User: The target is holo-[acyl-carrier-protein] synthase from a Gammaproteobacteria bacterium, and the binder is a nanobody. Residues are numbered sequentially along each chain.
Target sequence: MIKGVGIDLVDKSRIGSALKKHGINFENKILSKNESIELSQRKTFSKKISYISNNFACKEALSKVLGRGFSEGIRFKDIEILRNDEGKPFVNLYGKALDEAKVLSINNIQISISDSRESSIAMAIGESL
Starting binder sequence: QVQLQESGGGLVQPGGSLRLSCAASGFTVSLLTMGWFRQAPGKEREFVAASNGRYGVTNYADSVKGRFTISTDNAKNTVYLQMNSLNSGDTAVYYCAATRLHIRLGSDPSDADYWGQGTQVTVSS

In silico complex, binder last:
Amino acid sequence: MIKGVGIDLVDKSRIGSALKKHGINFENKILSKNESIELSQRKTFSKKISYISNNFACKEALSKVLGRGFSEGIRFKDIEILRNDEGKPFVNLYGKALDEAKVLSINNIQISISDSRESSIAMAIGESL
Amino acid sequence: QVQLQESGGGLVQPGGSLRLSCAASGFTVSLLTMGWFRQAPGKEREFVAASNGRYGVTNYADSVKGRFTISTDNAKNTVYLQMNSLNSGDTAVYYCAATRLHIRLGSDPSDADYWGQGTQVTVSS
Repeated sequence: MIKGVGIDLVDKSRIGSALKKHGINFENKILSKNESIELSQRKTFSKKISYISNNFACKEALSKVLGRGFSEGIRFKDIEILRNDEGKPFVNLYGKALDEAKVLSINNIQISISDSRESSIAMAIGESL
Repeated sequence: QVQLQESGGGLVQPGGSLRLSCAASGFTVSLLTMGWFRQAPGKEREFVAASNGRYGVTNYADSVKGRFTISTDNAKNTVYLQMNSLNSGDTAVYYCAATRLHIRLGSDPSDADYWGQGTQVTVSS
């Protein structure tokens, strides 16, 4: 049963600017430890921006599925977006994000990401299986 | 009703290998997040390995990474834990676990919906 859908569009230049201004502090605010490990595997600044932007779009899309923004106690790190060996995105939820998913009877999440040179778009579907 | 039954525990010498099995009934293991936990005497139950068939991912505790492999046989609806290079720190009761909670890869025992009875693994020199 579909419990919610979220979509978000992110301008990569916004991510680039935040990264240049705040550096590791921005990365640590947005990314979990495991996401930071995945980021370290991207070799160029452009690929790092794409990774962060794509994951940021996913987290925003998923916050819309949960019906709560990041100013309401959900941390960006609480929504962890990783890639499997085939490159497919998958989600781990922690903390208040996990708590809210349980309240909504969401036990599975589907993610799709697409990006261009300038933008990232992500879609999240919350499910009760 | 989902039911889990472990087998394959026993006594093994250091450096040896053992394969645990967890036969599931009442649900398809490829649709669950399956995991292995262990509990040594006087200690809390701790995470060993997990597999999420929907995402095609596995996760391992740092203490077993590279030595243990979780796998599934969908035809037999069975989850395995291949344990190699065993040492005395691996002595514990090993539990198979399953959860419908797919949005956190099986590392917390509080997420488990179903537990097996446990099988003893003893590594002695």
Both the structures and the binding outcomes discussed here are computed from modelled complexes, not measured. If Gly56→Arg + Arg104→Thr were adopted, in CDR2 and CDR3 of the binder, would it be worth keeping for binding purposes?

Advisor: Yes, binding is predicted to improve with it, so both mutations carry forward into the parent sequence. The binder's Gly56 hardly reaches target Asn84, whereas Arg56 forms a salt bridge with target Glu86. Arg104 lies against target Tyr94 and Leu98, with its positive charge close to target Lys102. Thr104 keeps only the Leu98 contact, while the binder's Leu105 picks up Tyr94. Pairing opposite charges and separating like ones may both help, but the two changes came together, so neither can be credited alone.

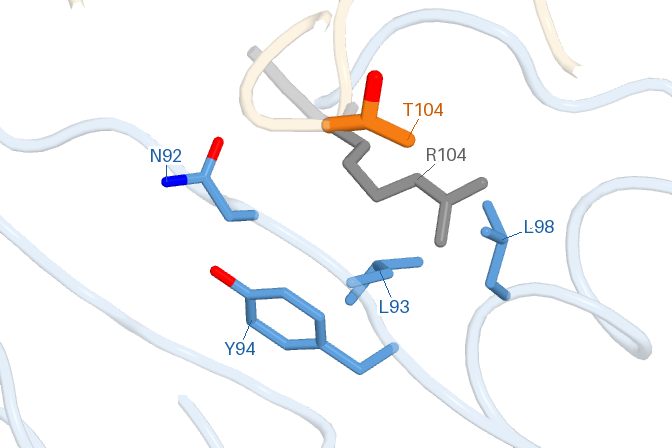
Arg104→Thr in close-up, with the old side chain in gray, the new one in orange, and target residues Asn92, Leu93, Tyr94 and Leu98 in blue. These views use one predicted model apiece and draw its polar contacts as dashes; some don't hold up in repeat predictions, and the text doesn't count them.

User: If Ile103→Ala + Leu105→Gln were made, both in CDR3, would binding to the target suffer?

Advisor: Yes, binding is predicted to suffer badly, and the parent sequence stays as it was. There, Ile103 shares a backbone-to-backbone hydrogen bond with target Leu93 and nestles among target Leu93, Leu98, Asn107, Asn108 and Ile109. Leu105 sits on target Asn92 and Tyr94. The variant gives no reliable model, so its new contacts can't be read. A likely reason is the loss of greasy bulk, though the pair doesn't show which position matters more.

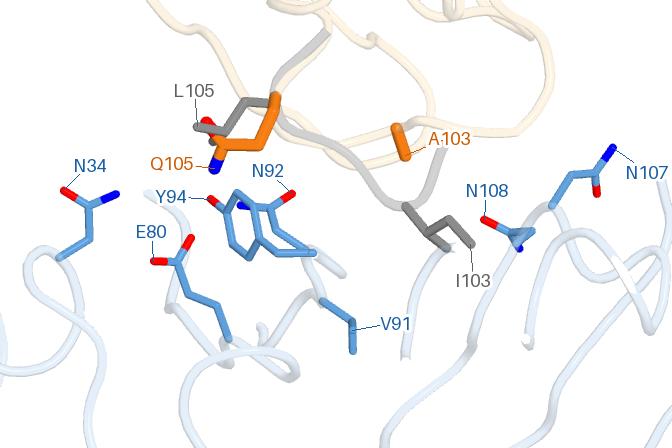
Ile103→Ala + Leu105→Gln, laid onto the earlier design's pose, near target residues Asn92, Tyr94, Asn107 and Asn108.

User: Would you be able to tell me whether Tyr55→Leu, in CDR2, damages the interface between this binder and the target?

Advisor: Yes, binding likely suffers, and by a wide margin, so Tyr55 stays. Its backbone hydrogen-bonds to target Asn84, its ring rests on target Lys88 and Phe90, and its side chain hydrogen-bonds to Asn108 and to the backbone of Ile109. With Leu55 the model is too uncertain to show what replaces this. Leucine is greasy but not aromatic, and the missing ring may be what costs the design here.

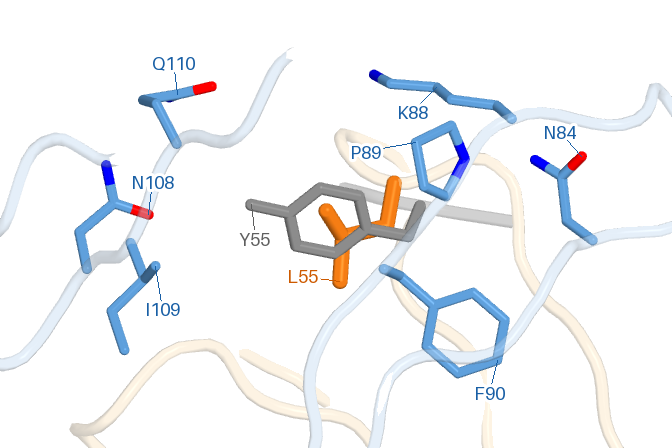
Tyr55→Leu beside target residues Asn84, Lys88, Phe90, Asn108 and Ile109.

User: I would be grateful to learn whether the Arg56→Leu + Leu101→Val variant is expected to keep, gain or lose binding to the target.

Advisor: It is likely to lose binding, and heavily, so neither mutation is kept. Arg56 in CDR2 holds the salt bridge with target Glu86, and Leu101 in CDR3 packs against target Asn107. No trustworthy pose comes out for the variant. Leu56 has no charge to offer Glu86, which may contribute, but the slimmer Val101 could also share the blame.

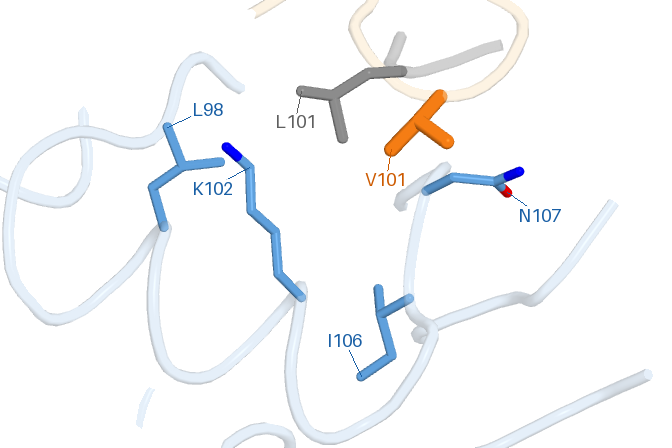
Leu101→Val, laid onto the earlier design's pose, near target residues Leu98, Lys102, Ile106 and Asn107.

User: Should the Tyr55→Arg + Ile103→Val variant be considered a downgrade from the parent sequence?

Advisor: Yes, a steep downgrade by prediction, and the parent sequence is unchanged. Tyr55 would give up its ring over target Lys88 and Phe90, and Ile103 would lose a little bulk among target Leu93, Leu98 and Ile109. The model is again too unsure to reveal new contacts. One plausible problem is that Arg55 brings a positive charge towards Lys88, but the effect of Val103 can't be separated from it.

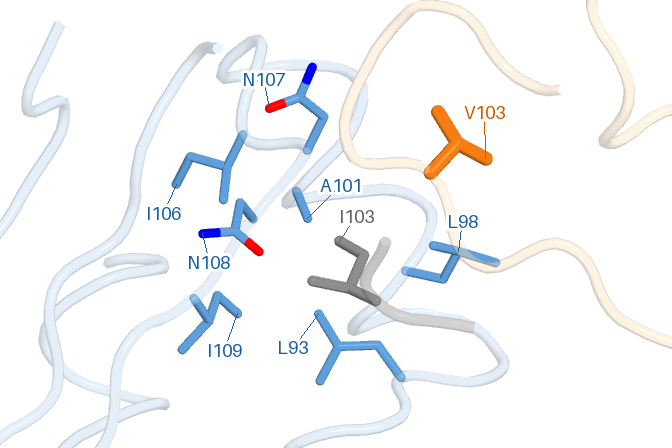
Ile103→Val, laid onto the earlier design's pose, among target residues Leu93, Leu98, Asn107, Asn108 and Ile109.

User: Does His102→Leu, in CDR3, weaken binding?

Advisor: No, it is predicted to strengthen it, and Leu102 joins the parent sequence. The contacts hardly explain why. Like His102, Leu102 shares a backbone-to-backbone hydrogen bond with target Asn107 and packs against target Asn108. Elsewhere, the binder's Leu105 even loses its contact with target Tyr94. Leucine is less polar than histidine and may be easier to bury, but that is only a guess.

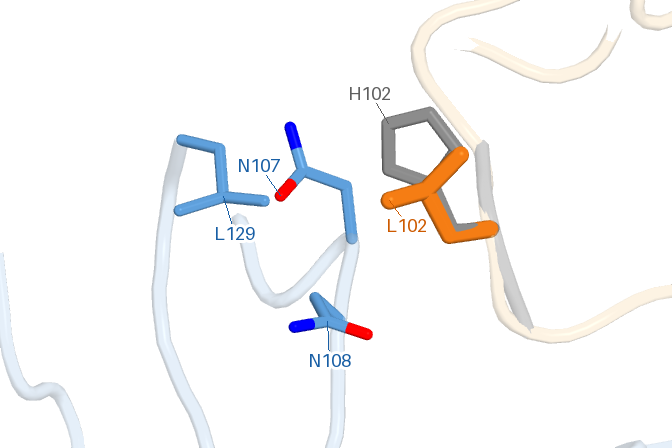
His102→Leu near target residues Asn107, Asn108 and Leu129.

User: If Tyr55→Thr + Leu105→Tyr were adopted, would it be worth keeping for binding purposes?

Advisor: No, binding is predicted to decline with it, so the parent sequence stands. Thr55 keeps the backbone hydrogen bond to target Asn84 and some packing on Phe90, but loses Lys88, Asn108 and the side-chain hydrogen bonds. Tyr105 gains hydrogen bonds to target Asn34 and Glu80 and packs on Asn92 and Tyr94, and the backbone of the binder's Arg100 bonds to target Asn107. These additions don't make up the difference, perhaps because threonine is too small to replace the ring.

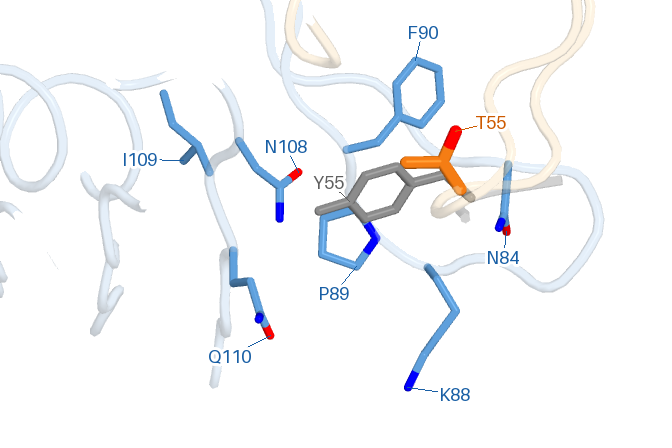
Tyr55→Thr beside target residues Asn84, Lys88, Phe90, Asn108 and Ile109.

User: If Tyr55→Gly were made, with nothing else altered, would binding to the target suffer?

Advisor: Yes, binding would be expected to suffer severely, and Tyr55 is retained. Glycine has no side chain to cover target Lys88, Phe90 and Asn108 or to hydrogen-bond with Asn108 and the Ile109 backbone. No dependable pose emerges. As a single mutation, this ties the loss to position 55 itself.

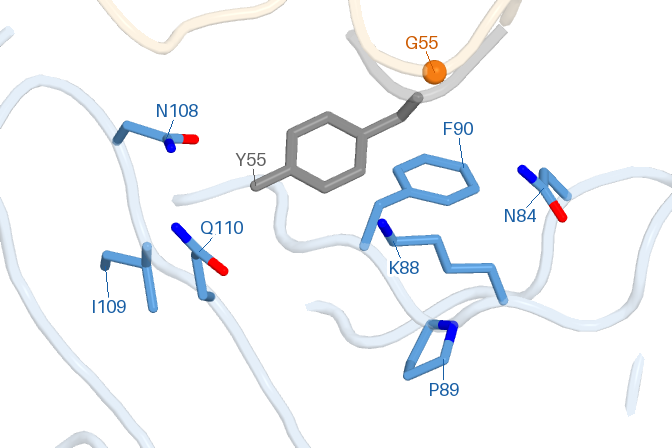
Tyr55→Gly, laid onto the earlier design's pose, beside target residues Lys88, Phe90, Asn108 and Ile109.

User: Would you be able to tell me whether Ser107→Arg + Ala112→Val, both in CDR3, damages the interface?

Advisor: No, it likely benefits binding, and both mutations are carried forward. Neither Ser107 nor Ala112 has a lasting contact with the target, and neither do Arg107 and Val112. The contacts therefore leave the gain unexplained, and the two changes can't be told apart.

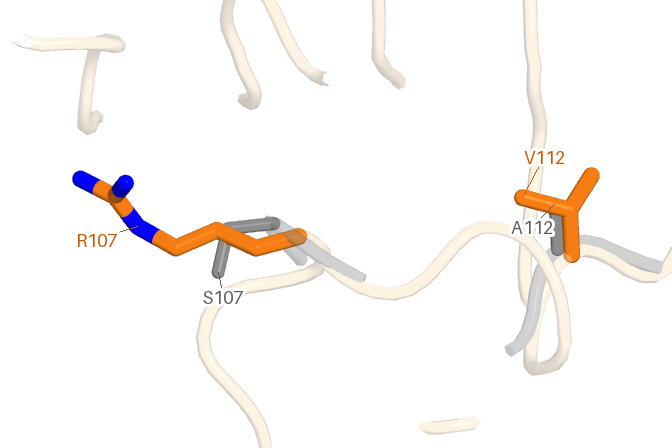
Ser107→Arg + Ala112→Val, with no target residue close enough to be drawn.

User: Is the Tyr55→His + Leu101→Phe variant expected to keep, gain or lose binding to the target?

Advisor: It is likely to lose a great deal of binding, so the parent sequence remains. His55 keeps the backbone hydrogen bond to target Asn84, the packing on Phe90 and a hydrogen bond to Asn108, but loses Lys88 and the bond to the Ile109 backbone. Phe101 still packs on target Asn107 and adds Lys102. The binder's Arg56 packs on target Glu86, and the backbone of Arg100 bonds to Asn107. Histidine's smaller, more polar ring may suit Phe90 less well, but the contacts don't account for so large a drop.

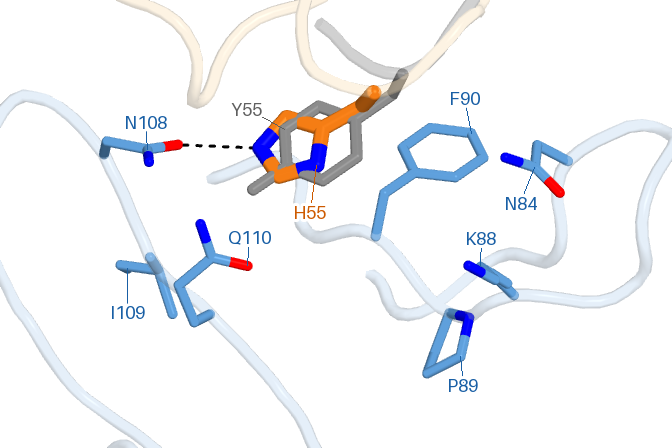
Tyr55→His beside target residues Asn84, Lys88, Phe90, Asn108 and Ile109.

User: Should Arg100→Gln + Leu102→Pro, both in CDR3, be considered a downgrade from the parent sequence?

Advisor: Yes, a large one by prediction, and neither mutation is kept. Gln100 packs on target Asn107, which Arg100 scarcely meets. Pro102, however, loses the backbone pairing with Asn107 and shifts its packing to target Asn92 and Tyr94. The binder's Ile103 also loses its backbone bond to, and packing on, target Leu93, and Tyr55 no longer packs on Asn108. Proline's restricted backbone is a likely culprit, though Gln100 came with it.

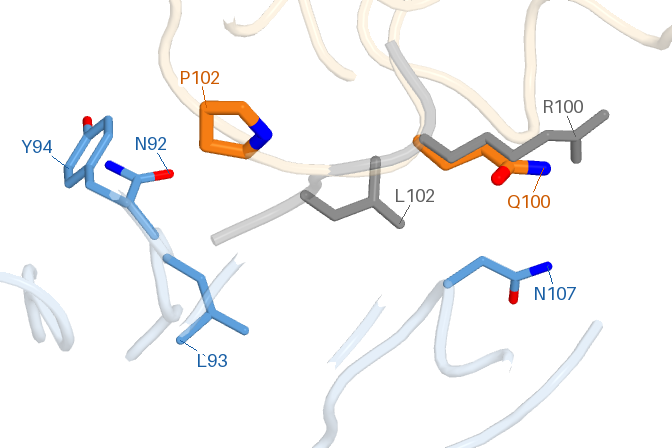
Arg100→Gln + Leu102→Pro, with the old binder laid onto the new pose, near target residues Asn92, Leu93, Tyr94 and Asn107.

User: Does Thr104→Arg + Leu105→Arg weaken binding?

Advisor: Yes, the predicted loss is large, and the parent sequence keeps Thr104 and Leu105. Arg104 still packs on target Leu98 and Arg105 on target Asn92. The binder's Arg100 even gains hydrogen bonds, from its backbone to target Asn107 and from its side chain to the backbone of Leu129. But the binder's Asp111 loses its salt bridge with target Lys102. Two more positive charges near that lysine are probably unwelcome.

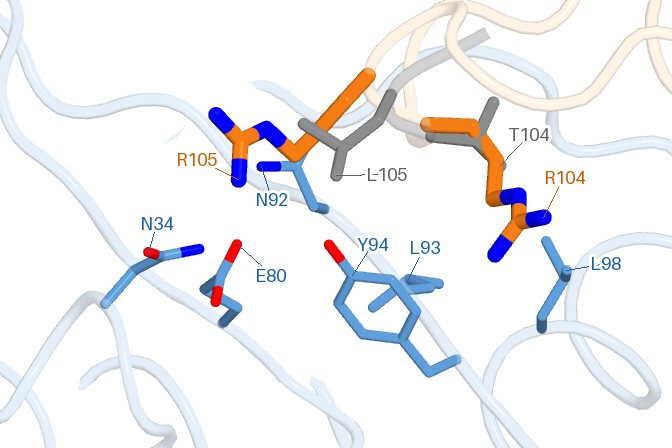
Thr104→Arg + Leu105→Arg near target residues Asn92, Leu93, Tyr94 and Leu98.

User: If Tyr55→Phe were adopted, would it be worth keeping for binding purposes?

Advisor: Not especially; binding is predicted to barely change, and Tyr55 stays in the parent sequence. Phe55 keeps the backbone hydrogen bond to target Asn84 and the packing on Lys88 and Phe90. It gives up the side-chain hydrogen bonds to Asn108 and the Ile109 backbone, while the binder's Arg100 gains a backbone bond to target Asn107. The aromatic ring seems to matter more here than tyrosine's hydroxyl.

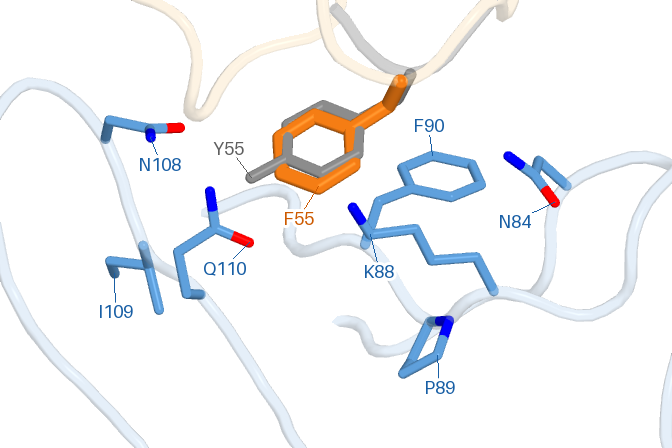
Tyr55→Phe beside target residues Asn84, Lys88, Phe90, Asn108 and Ile109.

User: If Ile103→Trp were made, would binding to the target suffer?

Advisor: Yes, by a wide margin according to the prediction, so Ile103 is retained. It already touches target Leu93, Leu98, Asn107, Asn108 and Ile109, and tryptophan is much larger. The variant yields no reliable pose, but excess bulk is a reasonable explanation.

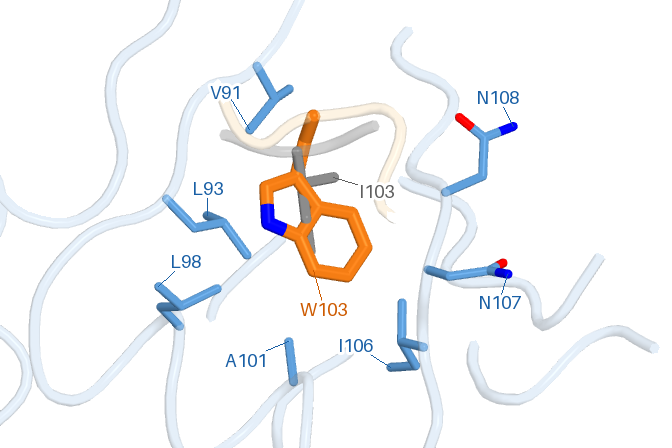
Ile103→Trp among target residues Leu93, Leu98, Ala101, Asn107 and Asn108.

User: Would Ile103→Glu + Asp111→Glu, both in CDR3, damage the interface between this binder and the target?

Advisor: Yes, binding likely suffers greatly, and the parent sequence is unchanged. The binder shifts on the target. Glu103 only grazes target Asn92 and Tyr94, and Glu111 comes near Leu98 and Lys102 without the salt bridge Asp111 had. The binder's Leu102 loses its backbone pairing with Asn107 but meets Ile109, while Thr104 trades Leu98 for a hydrogen bond to Asn92. A charge at the greasy position 103 is a likely cause, though Glu111 may add to it.

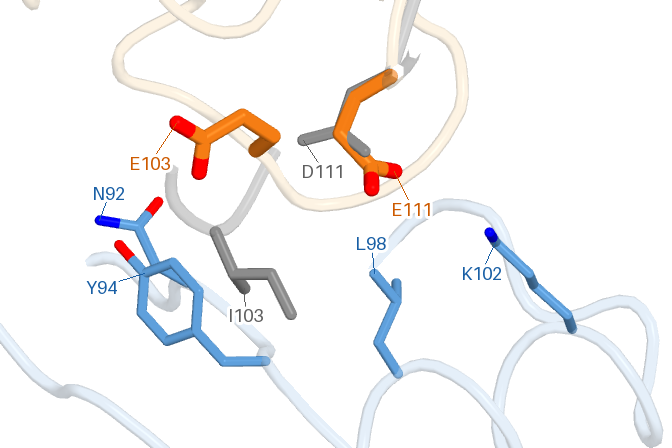
Ile103→Glu + Asp111→Glu, with the old binder laid onto the new pose, near target residues Asn92, Tyr94, Leu98 and Lys102.

User: Is the Tyr55→Asn variant expected to keep, gain or lose binding to the target?

Advisor: It is likely to lose binding, clearly though not drastically, so Tyr55 stays. Asn55 has only slight contact with target Asn84 and Phe90, and the backbone hydrogen bond to Asn84 is gone. A new backbone bond from the binder's Arg100 to target Asn107 doesn't compensate. A small polar side chain probably makes a poor partner for Phe90.

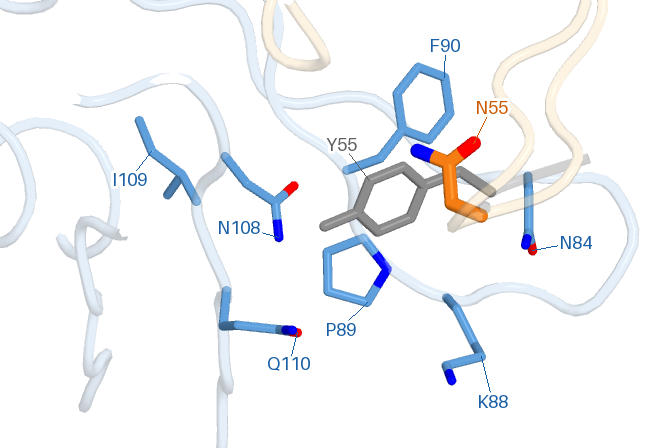
Tyr55→Asn beside target residues Asn84, Lys88, Phe90, Asn108 and Ile109.

User: And should the Tyr55→Ser variant be considered a downgrade from the parent sequence?

Advisor: Yes, a clear downgrade by prediction, and it is not adopted. Ser55 does keep the backbone hydrogen bond to target Asn84 and some packing on Phe90, and Arg100 of the binder again bonds through its backbone to target Asn107. What goes is the contact with Lys88 and Asn108 and the bond to the Ile109 backbone. Serine is probably too small to fill the ring's place.

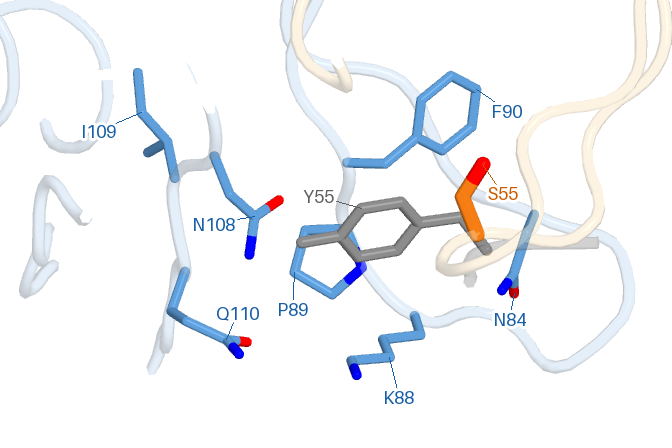
Tyr55→Ser beside target residues Asn84, Lys88, Phe90, Asn108 and Ile109.

User: Does Tyr55→Phe + Val57→Ser, both in CDR2, weaken binding?

Advisor: Yes, it is predicted to, by a clear margin, and the parent sequence stands. Phe55 keeps the backbone bond to target Asn84 and packs on Lys88, Phe90 and Gln110. Ser57 still packs on Phe90, as Val57 does. Since Tyr55→Phe alone leaves predicted binding level, Val57→Ser is the likelier source of the loss, perhaps because serine is smaller and more polar against Phe90.

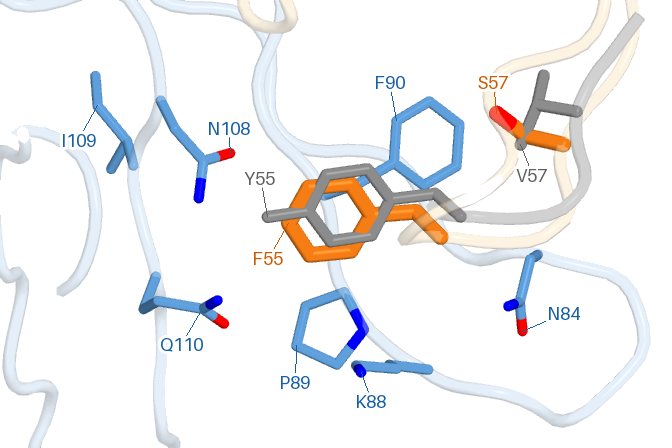
Tyr55→Phe + Val57→Ser beside target residues Asn84, Lys88, Phe90 and Gln110.

User: Which design is the overall best, then?

Advisor: It is the parent sequence as it now stands, carrying Gly56→Arg, His102→Leu, Arg104→Thr, Ser107→Arg and Ala112→Val. It is predicted to bind far better than the starting design.
Final binder sequence: QVQLQESGGGLVQPGGSLRLSCAASGFTVSLLTMGWFRQAPGKEREFVAASNGRYRVTNYADSVKGRFTISTDNAKNTVYLQMNSLNSGDTAVYYCAATRLLITLGRDPSDVDYWGQGTQVTVSS

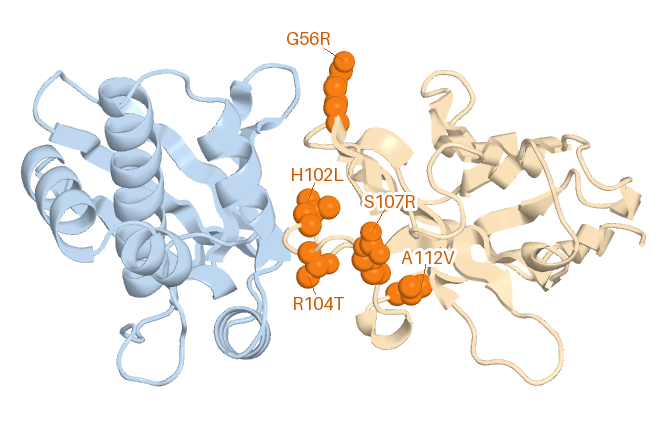
The whole final complex, with the target in pale blue, the binder in pale orange, and the side chains that differ from the start as orange spheres.

User: What does this target want from a binder?

Advisor: The predictions favor an aromatic side chain at binder position 55, over target Lys88 and Phe90. Tyrosine and phenylalanine come out level, while glycine, serine, asparagine and leucine each lose binding on their own. Position 57 should probably stay greasy, against Phe90.

In CDR3, position 103 wants a mid-sized greasy residue among target Leu93, Leu98 and Ile109. Isoleucine serves best of those tried: tryptophan fails alone, and alanine, valine and glutamate fail in company. Leucine is favored over histidine at 102, where the backbone pairs with Asn107, and proline looks risky. Leucine is the safest choice at 101 and 105, though every alternative there was tried alongside another mutation.

Charge matters around target Lys102. The predictions favor keeping Asp111 for its salt bridge and avoiding extra arginines at 104 and 105. Arg56 can pair with target Glu86, but that bridge is not among the final model's main contacts, so its value is less certain. Arg107 and Val112 came with a predicted gain without touching the target, so they offer no contact rule to copy.